# Designing a minibinder against a COQ10-type START domain

The surface covered by this binder is a mixed one. Strands and a helix of the target offer a greasy patch of aliphatic side chains with a tryptophan, exposed strand edges carry acidic residues, and the surrounding loops are rich in arginine and glycine. A good binder has to satisfy all three.

The target is the coenzyme Q-binding protein COQ10 START domain-containing protein from Dermatophilaceae, possibly one domain of it. The binder is a 71-residue minibinder. Every structure and binding outcome described here was computed by a model, and none was measured in an experiment.

Target sequence: MTEYVETVDIAVDPQLLFDYLADVANLPRYMPRLSRAEEAGDGAVSVTAAPRLADGSRVEVEGTAWTRVDAPGRTFSWGSVGGRHGYRGSFDIDAHEGGSSLTVRIMSERADADSVRAGLRDVLASIKRLTEGGTTT

Starting binder sequence: MIDKVPPFKVRIGDTEFFLNKADKESLERVLKIFDELEKNPDFYAGSFLAMMIFEMAKEDIEDLLEEMEEQ

Modelled complex:
Amino acid sequence: MTEYVETVDIAVDPQLLFDYLADVANLPRYMPRLSRAEEAGDGAVSVTAAPRLADGSRVEVEGTAWTRVDAPGRTFSWGSVGGRHGYRGSFDIDAHEGGSSLTVRIMSERADADSVRAGLRDVLASIKRLTEGGTTT
Amino acid sequence: MIDKVPPFKVRIGDTEFFLNKADKESLERVLKIFDELEKNPDFYAGSFLAMMIFEMAKEDIEDLLEEMEEQ
């Protein structure tokens, strides 16, 4: 079991950032390779994963994850339903002058660390672009 | 709390099916596609939910195929 941790500073109010990330309808906007996300009740979310083959073509897999607000405005987590690997992760938001510090933590048994870390950085960069671009009044 | 993994649904091109209702040939085809996806280090692009869904679906396929081979 390996933990991967990446952090980015985002110039957005912590509560606004939290509300964006925890809203299930926004998952496909900031989670690459997700084409759909819908609440399925009791903290469950039905998601459609749409990865790419090397030639750019897609396959789609629909399945279920759990989600949980661990600390309103600060921590939102997710994980696998059942299974032996215990996949899970969290977003943790810390307030500081100028906005927020967003940390993603994932627990994985995969050994492809370079791919995981690069992908986490890309997700964080996307969240930063999406949320900082959306703060205009 | 969810105790059971709900059925996975897979779509390849214009064809879609639930894994728990698929025949052996379909399951083997999906498993082969999943093996090809894993050769691309960017197949989930850092999407930990997509990664999780694929790993769980792959385990389901393997279990279903194993059950079919017991006969």

In the starting model, the binder's first strand paired with target residues Glu60 and Glu62, its second helix crossed the greasy patch around Trp78, and the loop between its helices met Arg33 and Pro51. Each variant below was compared with the working design, meaning the best design up to that point.

## p.Lys4Asp with p.Lys9Asp

p.Lys4Asp and p.Lys9Asp: predicted binding held steady versus the working design, which stayed as it was. Lys4, in a binder loop, had no lasting contact with the target, and Asp4 ended up near the like-charged target Glu38. Lys9, on strand 1, paired with target Glu62 through the backbone and formed a salt bridge with it. Asp9 kept only the backbone pairing. Losing an attractive charge pair would normally be expected to cost something, so the contacts do not explain the even result.

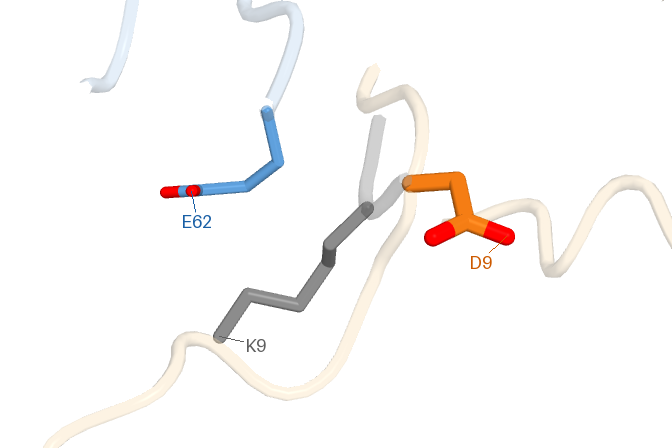
Close-up of p.Lys9Asp, with the old side chain in gray, the new one in orange and target residue Glu62 in blue. The close-ups each come from a single predicted structure, whose polar contacts are dashed; the text goes by what most predictions agree on, which may be fewer bonds.

## p.Phe43Ser with p.Leu49Trp

The p.Phe43Ser and p.Leu49Trp change was predicted to help binding, and both substitutions were carried forward. Phe43, in the loop between the helices, had rested on target Pro51. Ser43 gave that up but kept a backbone hydrogen bond to Arg33 and added hydrogen bonds to the backbone of Arg52. On helix 2, Leu49 had touched target Leu27, Met31, Leu34 and Trp78; Trp49 kept all four and also reached Val47 and Ala65. A larger apolar side chain probably suited this greasy patch, though the pair was not separated, so Ser43 may share the credit.

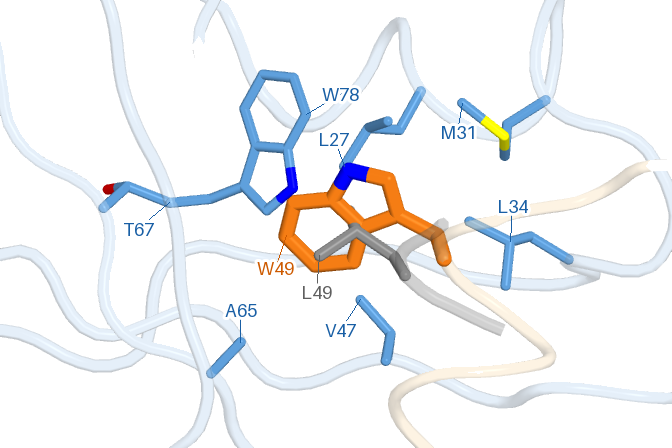
Close-up of p.Leu49Trp with target residues Leu27, Met31, Leu34, Val47, Ala65, Thr67 and Trp78.

## p.Trp49Gln with p.Glu59Leu

As a variant of the working design, the binder with p.Trp49Gln and p.Glu59Leu was predicted to be a weaker binder of the target, so Trp49 and Glu59 stayed. Gln49 still touched target Met31 and Leu34 and gained a hydrogen bond to Tyr87, but it lost Leu27, Val47, Ala65 and Trp78. Leu59, further along helix 2, lost the hydrogen bonds that Glu59 had made to His85 and to the backbone of Arg84. A likely reason is polarity placed the wrong way round, with a polar group in the greasy patch and a greasy one among polar partners.

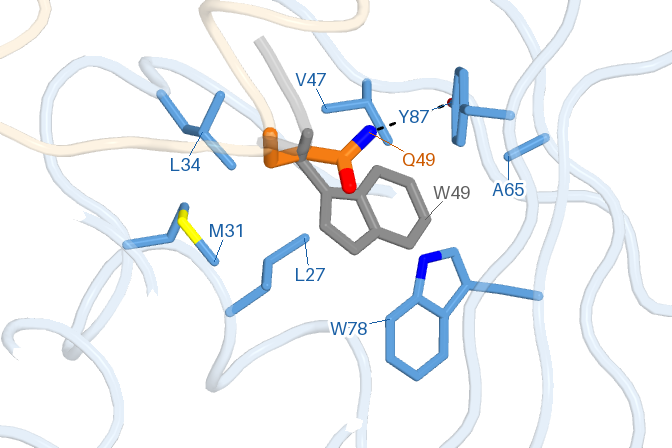
Close-up of p.Trp49Gln with target residues Leu27, Met31, Leu34, Val47, Ala65, Trp78 and Tyr87.

## p.Met56Lys with p.Ala57Glu

Bottom line on p.Met56Lys with p.Ala57Glu: poorer predicted binding, and neither was kept. Met56, on helix 2, had lain against target Ser80 and Val81, whereas Lys56 shifted to Gly82 and Gly83. Glu57 made fuller contact with Val61 than Ala57 had. Elsewhere, binder residues Val5, Pro6 and Phe8 lost their contacts with Val81, Thr64 and Gly63. Putting charged groups where small apolar ones had been may have disturbed this edge, but the two substitutions cannot be told apart.

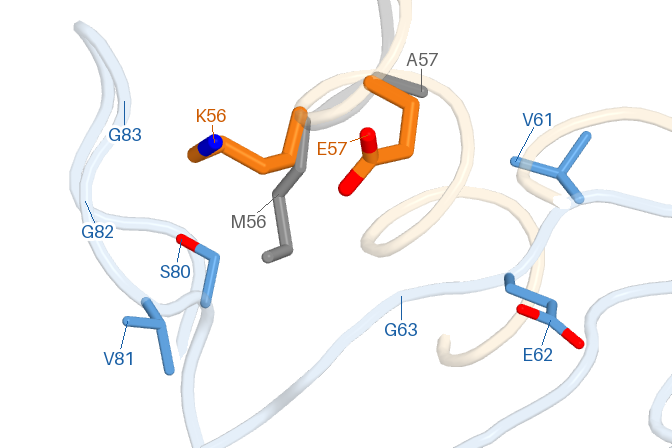
Close-up of p.Met56Lys and p.Ala57Glu with target residues Val61, Glu62, Gly63, Ser80, Val81, Gly82 and Gly83.

## p.Asn40His with p.Asp63Glu

When p.Asn40His and p.Asp63Glu were put into the binder, predicted affinity for the target held, and the working design did not change. Asn40, in the loop after helix 1, had only grazed target Leu53 and Ala54; His40 settled more firmly on Ala54. Near the end of helix 2, Asp63 and Glu63 both formed a salt bridge with target Arg84. Keeping the negative charge there plausibly explains why little was lost.

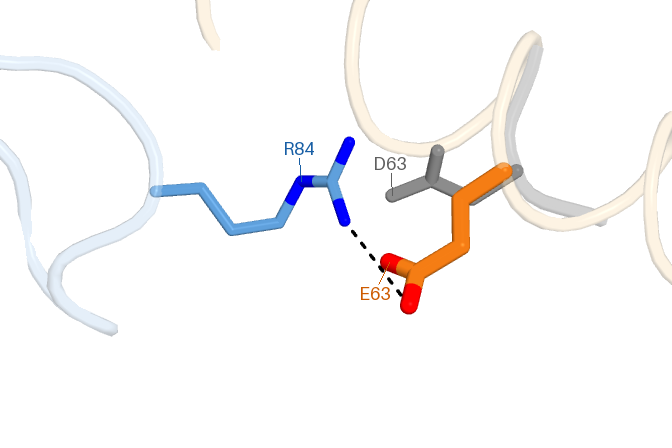
Close-up of p.Asp63Glu with target residue Arg84.

## p.Lys9Arg with p.Leu37Tyr

The binder with p.Lys9Arg and p.Leu37Tyr was predicted to underperform the working design, which kept Lys9 and Leu37. Arg9 preserved the backbone pairing and the salt bridge with target Glu62, though it also came near the like-charged target Arg36. Leu37, on helix 1, had touched Pro51, Leu53 and Val59; Tyr37 kept only Pro51. The bulkier, more polar Tyr37 probably fitted this apolar spot less well, but the variant does not prove which substitution was responsible.

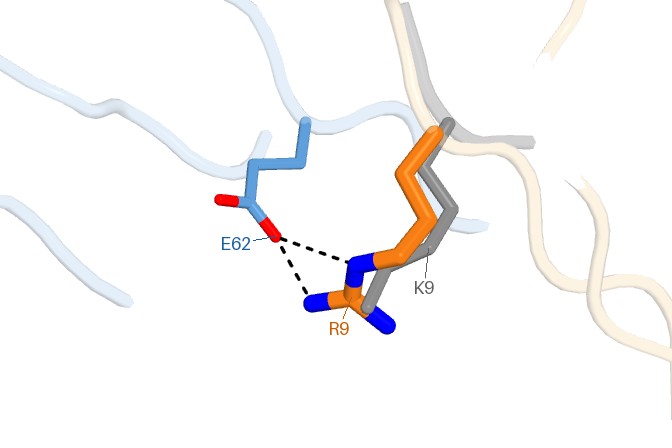
Close-up of p.Lys9Arg with target residue Glu62.

## p.Arg11Tyr with p.Glu59Asp

p.Arg11Tyr and p.Glu59Asp: predicted binding deteriorated sharply versus the working design, and both were dropped. Arg11, on strand 1, had joined target Glu60 by backbone pairing and a salt bridge. Tyr11 kept the pairing and touched Arg58, but it could not replace the salt bridge. Asp59 held on to its hydrogen bonds with His85 and the backbone of Arg84, and gained a salt bridge with Arg84. The missing positive charge opposite Glu60 is the likelier cause.

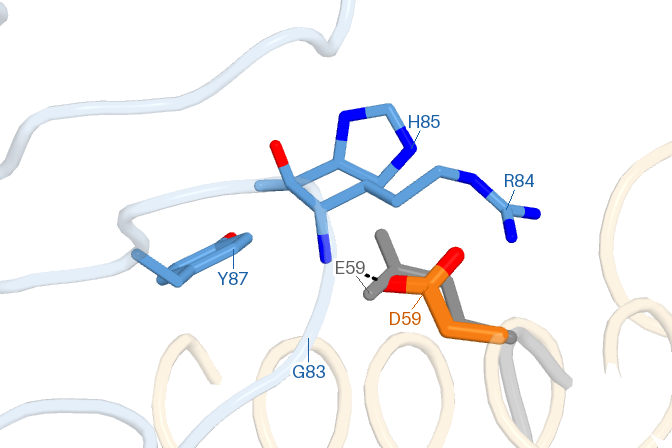
Close-up of p.Glu59Asp with target residues Gly83, Arg84, His85 and Tyr87.

## p.Lys9Ser with p.Ser43Gln

The p.Lys9Ser and p.Ser43Gln change was predicted to hurt binding badly, so Lys9 and Ser43 remained. Ser9 kept the backbone pairing with target Glu62 but lost the side-chain contact and salt bridge. Gln43 kept the backbone hydrogen bond to Arg33 but lost both hydrogen bonds to Arg52, and neighboring Tyr44 came away from Pro51. The larger Gln43 may have been too big for the close fit that Ser43 allowed, though Ser9 could also have contributed.

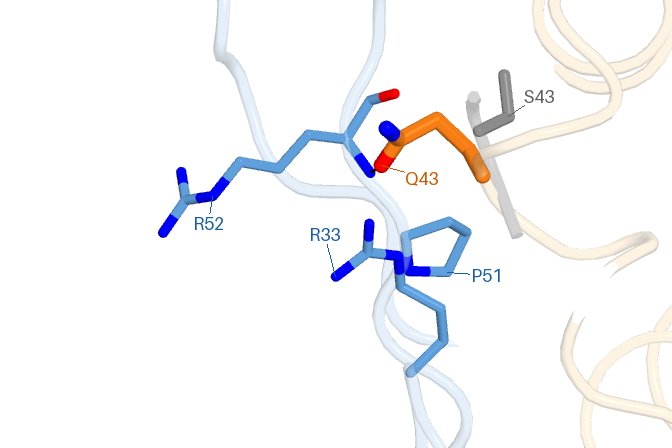
Close-up of p.Ser43Gln with target residues Arg33, Pro51 and Arg52.

## p.Pro7Leu with p.Leu37Phe

As a variant of the working design, the binder with p.Pro7Leu and p.Leu37Phe was predicted to be a far weaker binder of the target, and neither substitution was kept. Residue 7, in the loop before strand 1, made only marginal contact with the target either way. Phe37 stayed on target Pro51 but lost Leu53 and Val59, the same two contacts that Tyr37 had lost. An aromatic ring may simply be the wrong size for this spot, although Pro7Leu could have affected the loop: Val5 and Pro6 also lost their contacts.

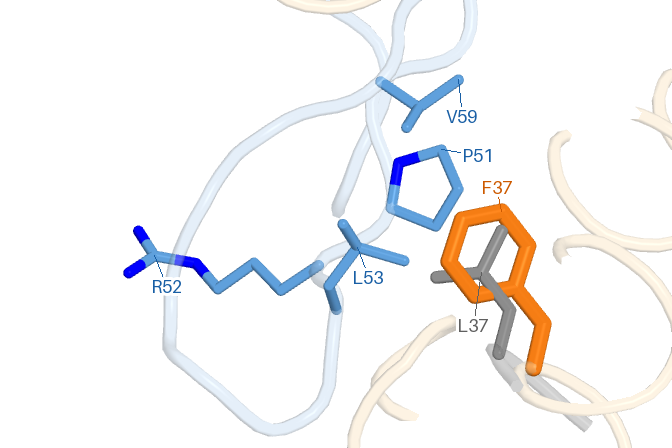
Close-up of p.Leu37Phe with target residues Pro51, Arg52, Leu53 and Val59.

## p.Ile33Leu with p.Asp42His

Bottom line on p.Ile33Leu with p.Asp42His: predicted binding unaffected, and the working design stood. Ile33, on helix 1, had rested on target Leu53 and Val59, and Leu33 touched the same pair more lightly. His42 kept the hydrogen bond that Asp42's backbone had made to Arg33. Similar greasiness at 33 and a preserved backbone bond at 42 are consistent with the even result.

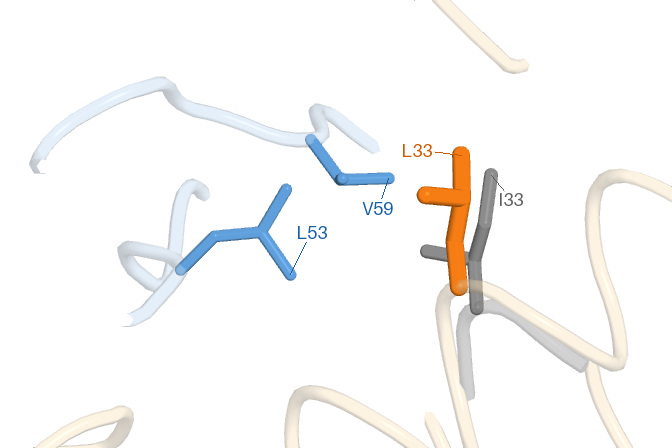
Close-up of p.Ile33Leu with target residues Leu53 and Val59.

## p.Lys9Ile with p.Tyr44Phe

When p.Lys9Ile and p.Tyr44Phe were put into the binder, predicted affinity for the target rose, and both were carried forward. Ile9 gave up the salt bridge with target Glu62 but kept the backbone pairing and the side-chain contact. Phe44, in the loop before helix 2, sat on Pro51 just as Tyr44 had. Leu37 and Ala50 picked up contacts with Arg52 and Arg33, while Phe54 lost several. The charge at position 9 was evidently dispensable in the model, but the contacts do not show clearly where the gain came from.

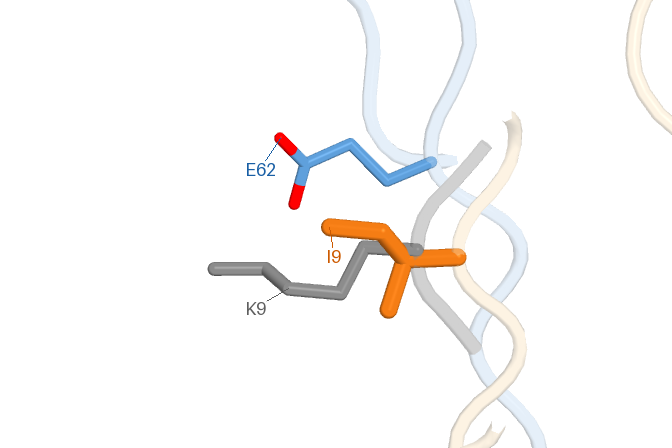
Close-up of p.Lys9Ile with target residue Glu62.

## p.Asp42Tyr with p.Ile53Val

The binder with p.Asp42Tyr and p.Ile53Val was predicted to underperform the working design by a wide margin, so Asp42 and Ile53 stayed. Tyr42 lost the backbone hydrogen bond to target Arg33. Ile53, in the middle of helix 2, had touched Val47, Ala49, Val61 and Gly63; Val53 lost only Gly63. The smaller Val53 may have filled the greasy patch less well, but these modest losses do not fully account for so large a drop.

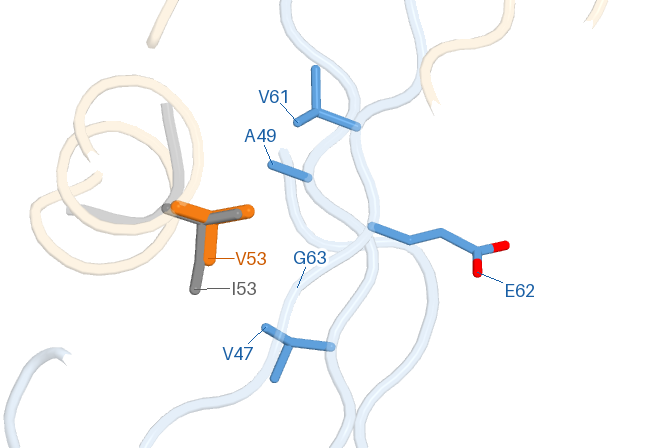
Close-up of p.Ile53Val with target residues Val47, Ala49, Val61, Glu62 and Gly63.

## p.Met56Glu with p.Asp63Met

p.Met56Glu and p.Asp63Met: predicted binding deteriorated versus the working design, and neither was kept. Glu56 gained hydrogen bonds to target Ser80 and the backbone of Gly82, while Met63 lost the salt bridge with Arg84. Pro6 and Phe8 also came away from Thr64 and Gly63. The lost charge pair may have mattered, yet new hydrogen bonds at 56 make the contacts an incomplete explanation.

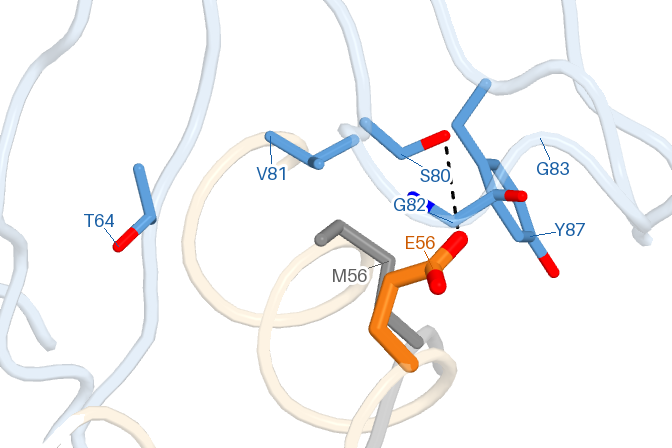
Close-up of p.Met56Glu with target residues Thr64, Ser80, Val81, Gly82, Gly83 and Tyr87.

## p.Gly13Asp with p.Asp63Met

The p.Gly13Asp and p.Asp63Met change was predicted to be neutral for binding, and the working design kept Gly13 and Asp63. Gly13, in the loop after strand 1, had only brushed target Arg58, whereas Asp13 formed hydrogen bonds with its backbone. Met63 again lost the salt bridge with Arg84 but lay against that residue, and binder Glu66 formed a salt bridge with it instead. That substitute charge pair may have offset the loss.

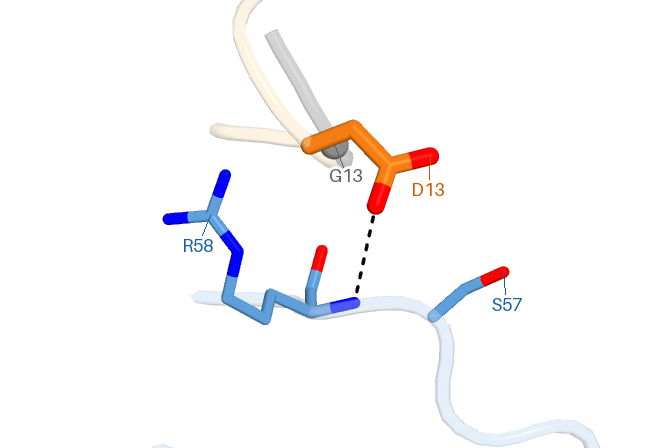
Close-up of p.Gly13Asp with target residues Ser57 and Arg58.

## p.Ile33Val with p.Met56Glu

As a variant of the working design, the binder with p.Ile33Val and p.Met56Glu was predicted to be a weaker binder of the target, and both were dropped. Val33 kept Ile33's contact with target Leu53. Glu56 lost Met56's contact with Ser80 in exchange for a hydrogen bond to the backbone of Val81, and Pro6 lost Thr64. Replacing an apolar side chain with a charged one at 56 is the more plausible cause, since residue 33 changed little.

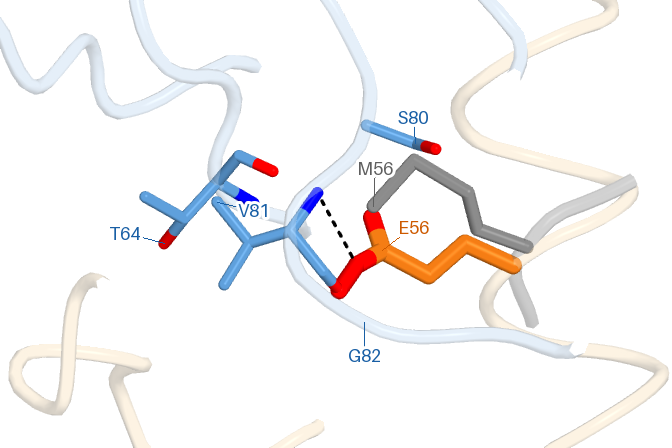
Close-up of p.Met56Glu with target residues Thr64, Ser80, Val81 and Gly82.

## p.Glu55Gln with p.Glu59Asp

Bottom line on p.Glu55Gln with p.Glu59Asp: predicted binding unaffected, with the working design unchanged. Gln55, on helix 2, still touched target Tyr87 but lost the salt bridge with Arg110. Asp59 kept hydrogen bonds to His85 and Tyr87 while losing its contacts with Arg84. The surviving polar contacts may have been enough, though the contacts alone would have suggested some cost.

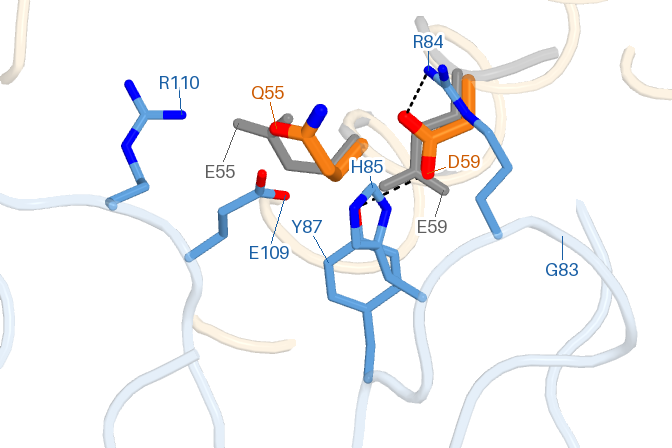
Close-up of p.Glu59Asp and p.Glu55Gln with target residues Gly83, Arg84, His85, Tyr87, Glu109 and Arg110.

## p.Phe44Ala with p.Ile53Arg

When p.Phe44Ala and p.Ile53Arg were put into the binder, predicted affinity for the target fell steeply, so Phe44 and Ile53 stayed. Ala44 lost Phe44's contact with target Pro51. Arg53 still touched Val47, Ala49 and Gly63 and gained a hydrogen bond to the backbone of Thr64, but it lost Val61. A charged side chain among aliphatic neighbors is a likely problem, and the lost aromatic ring at 44 may have added to it.

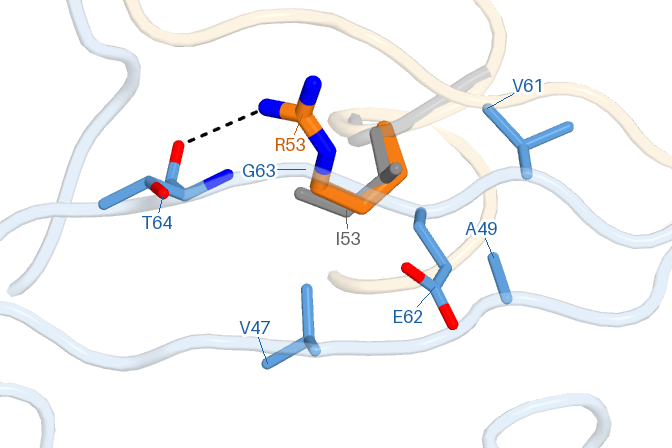
Close-up of p.Ile53Arg with target residues Val47, Ala49, Val61, Glu62, Gly63 and Thr64.

## p.Pro6Phe with p.Arg11Asn

The binder with p.Pro6Phe and p.Arg11Asn was predicted to underperform the working design by a wide margin, and neither was kept. Phe6 lost Pro6's contact with target Thr64 and found no lasting replacement. Arg11 had formed salt bridges with both Glu60 and Glu62; Asn11 kept only the backbone pairing with Glu60. Losing the positive charge beside two acids probably mattered most, although Phe6 cannot be excluded.

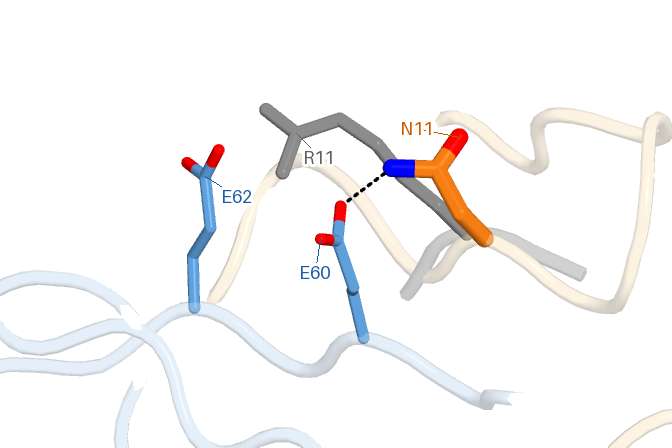
Close-up of p.Arg11Asn with target residues Glu60 and Glu62.

## The best design

The best design overall was the one that combined p.Phe43Ser, p.Leu49Trp, p.Lys9Ile and p.Tyr44Phe. It was predicted to bind far better than the starting design, with a confidently modelled interface.

Final binder sequence: MIDKVPPFIVRIGDTEFFLNKADKESLERVLKIFDELEKNPDSFAGSFWAMMIFEMAKEDIEDLLEEMEEQ

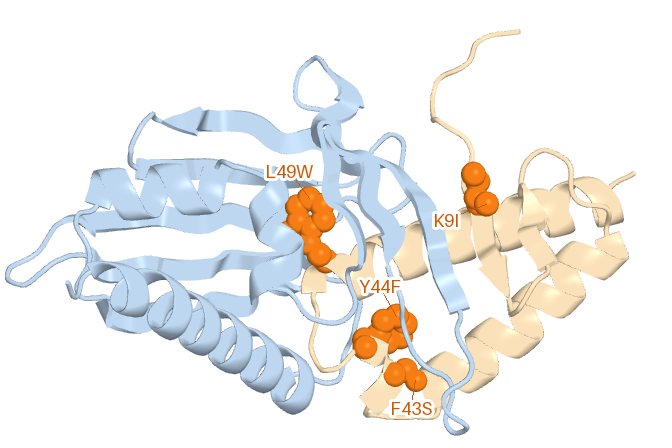
The whole final complex, with the target in pale blue, the binder in pale orange and the side chains that differ from the start shown as orange spheres.

## What this target wants from a binder

The predictions favor a greasy core on helix 2. Position 49 suited a large aromatic, Trp, over Leu or Gln, against target Leu27, Met31, Leu34, Val47, Ala65 and Trp78. Position 53 favored Ile, since variants with Val or Arg there fell far behind. Position 56 favored Met: every variant with Lys or Glu there did worse. On helix 1, position 37 favored Leu over Tyr or Phe, while 33 tolerated Leu.

At the strand edge, position 11 favored Arg, facing target Glu60 and Glu62; both variants without that charge dropped sharply. Position 9 was different. Its backbone pairing with Glu62 survived every substitution, and Ile appeared in an improved design, so a charge there seems unnecessary.

In the loop between the helices, the predictions favored small Ser at 43, beside target Arg52, and an aromatic at 44, against Pro51. Around the arginines, there was more freedom. Asp served in place of Glu at 59 in one neutral variant, and 55 and 63 each tolerated a change in neutral variants.

What to avoid, then, is charge or polarity in the greasy core, aromatic rings at 37, and loss of the positive charge at 11. All of these substitutions were made in pairs, so each lesson about a single position remains an inference, strongest where different pairings pointed the same way.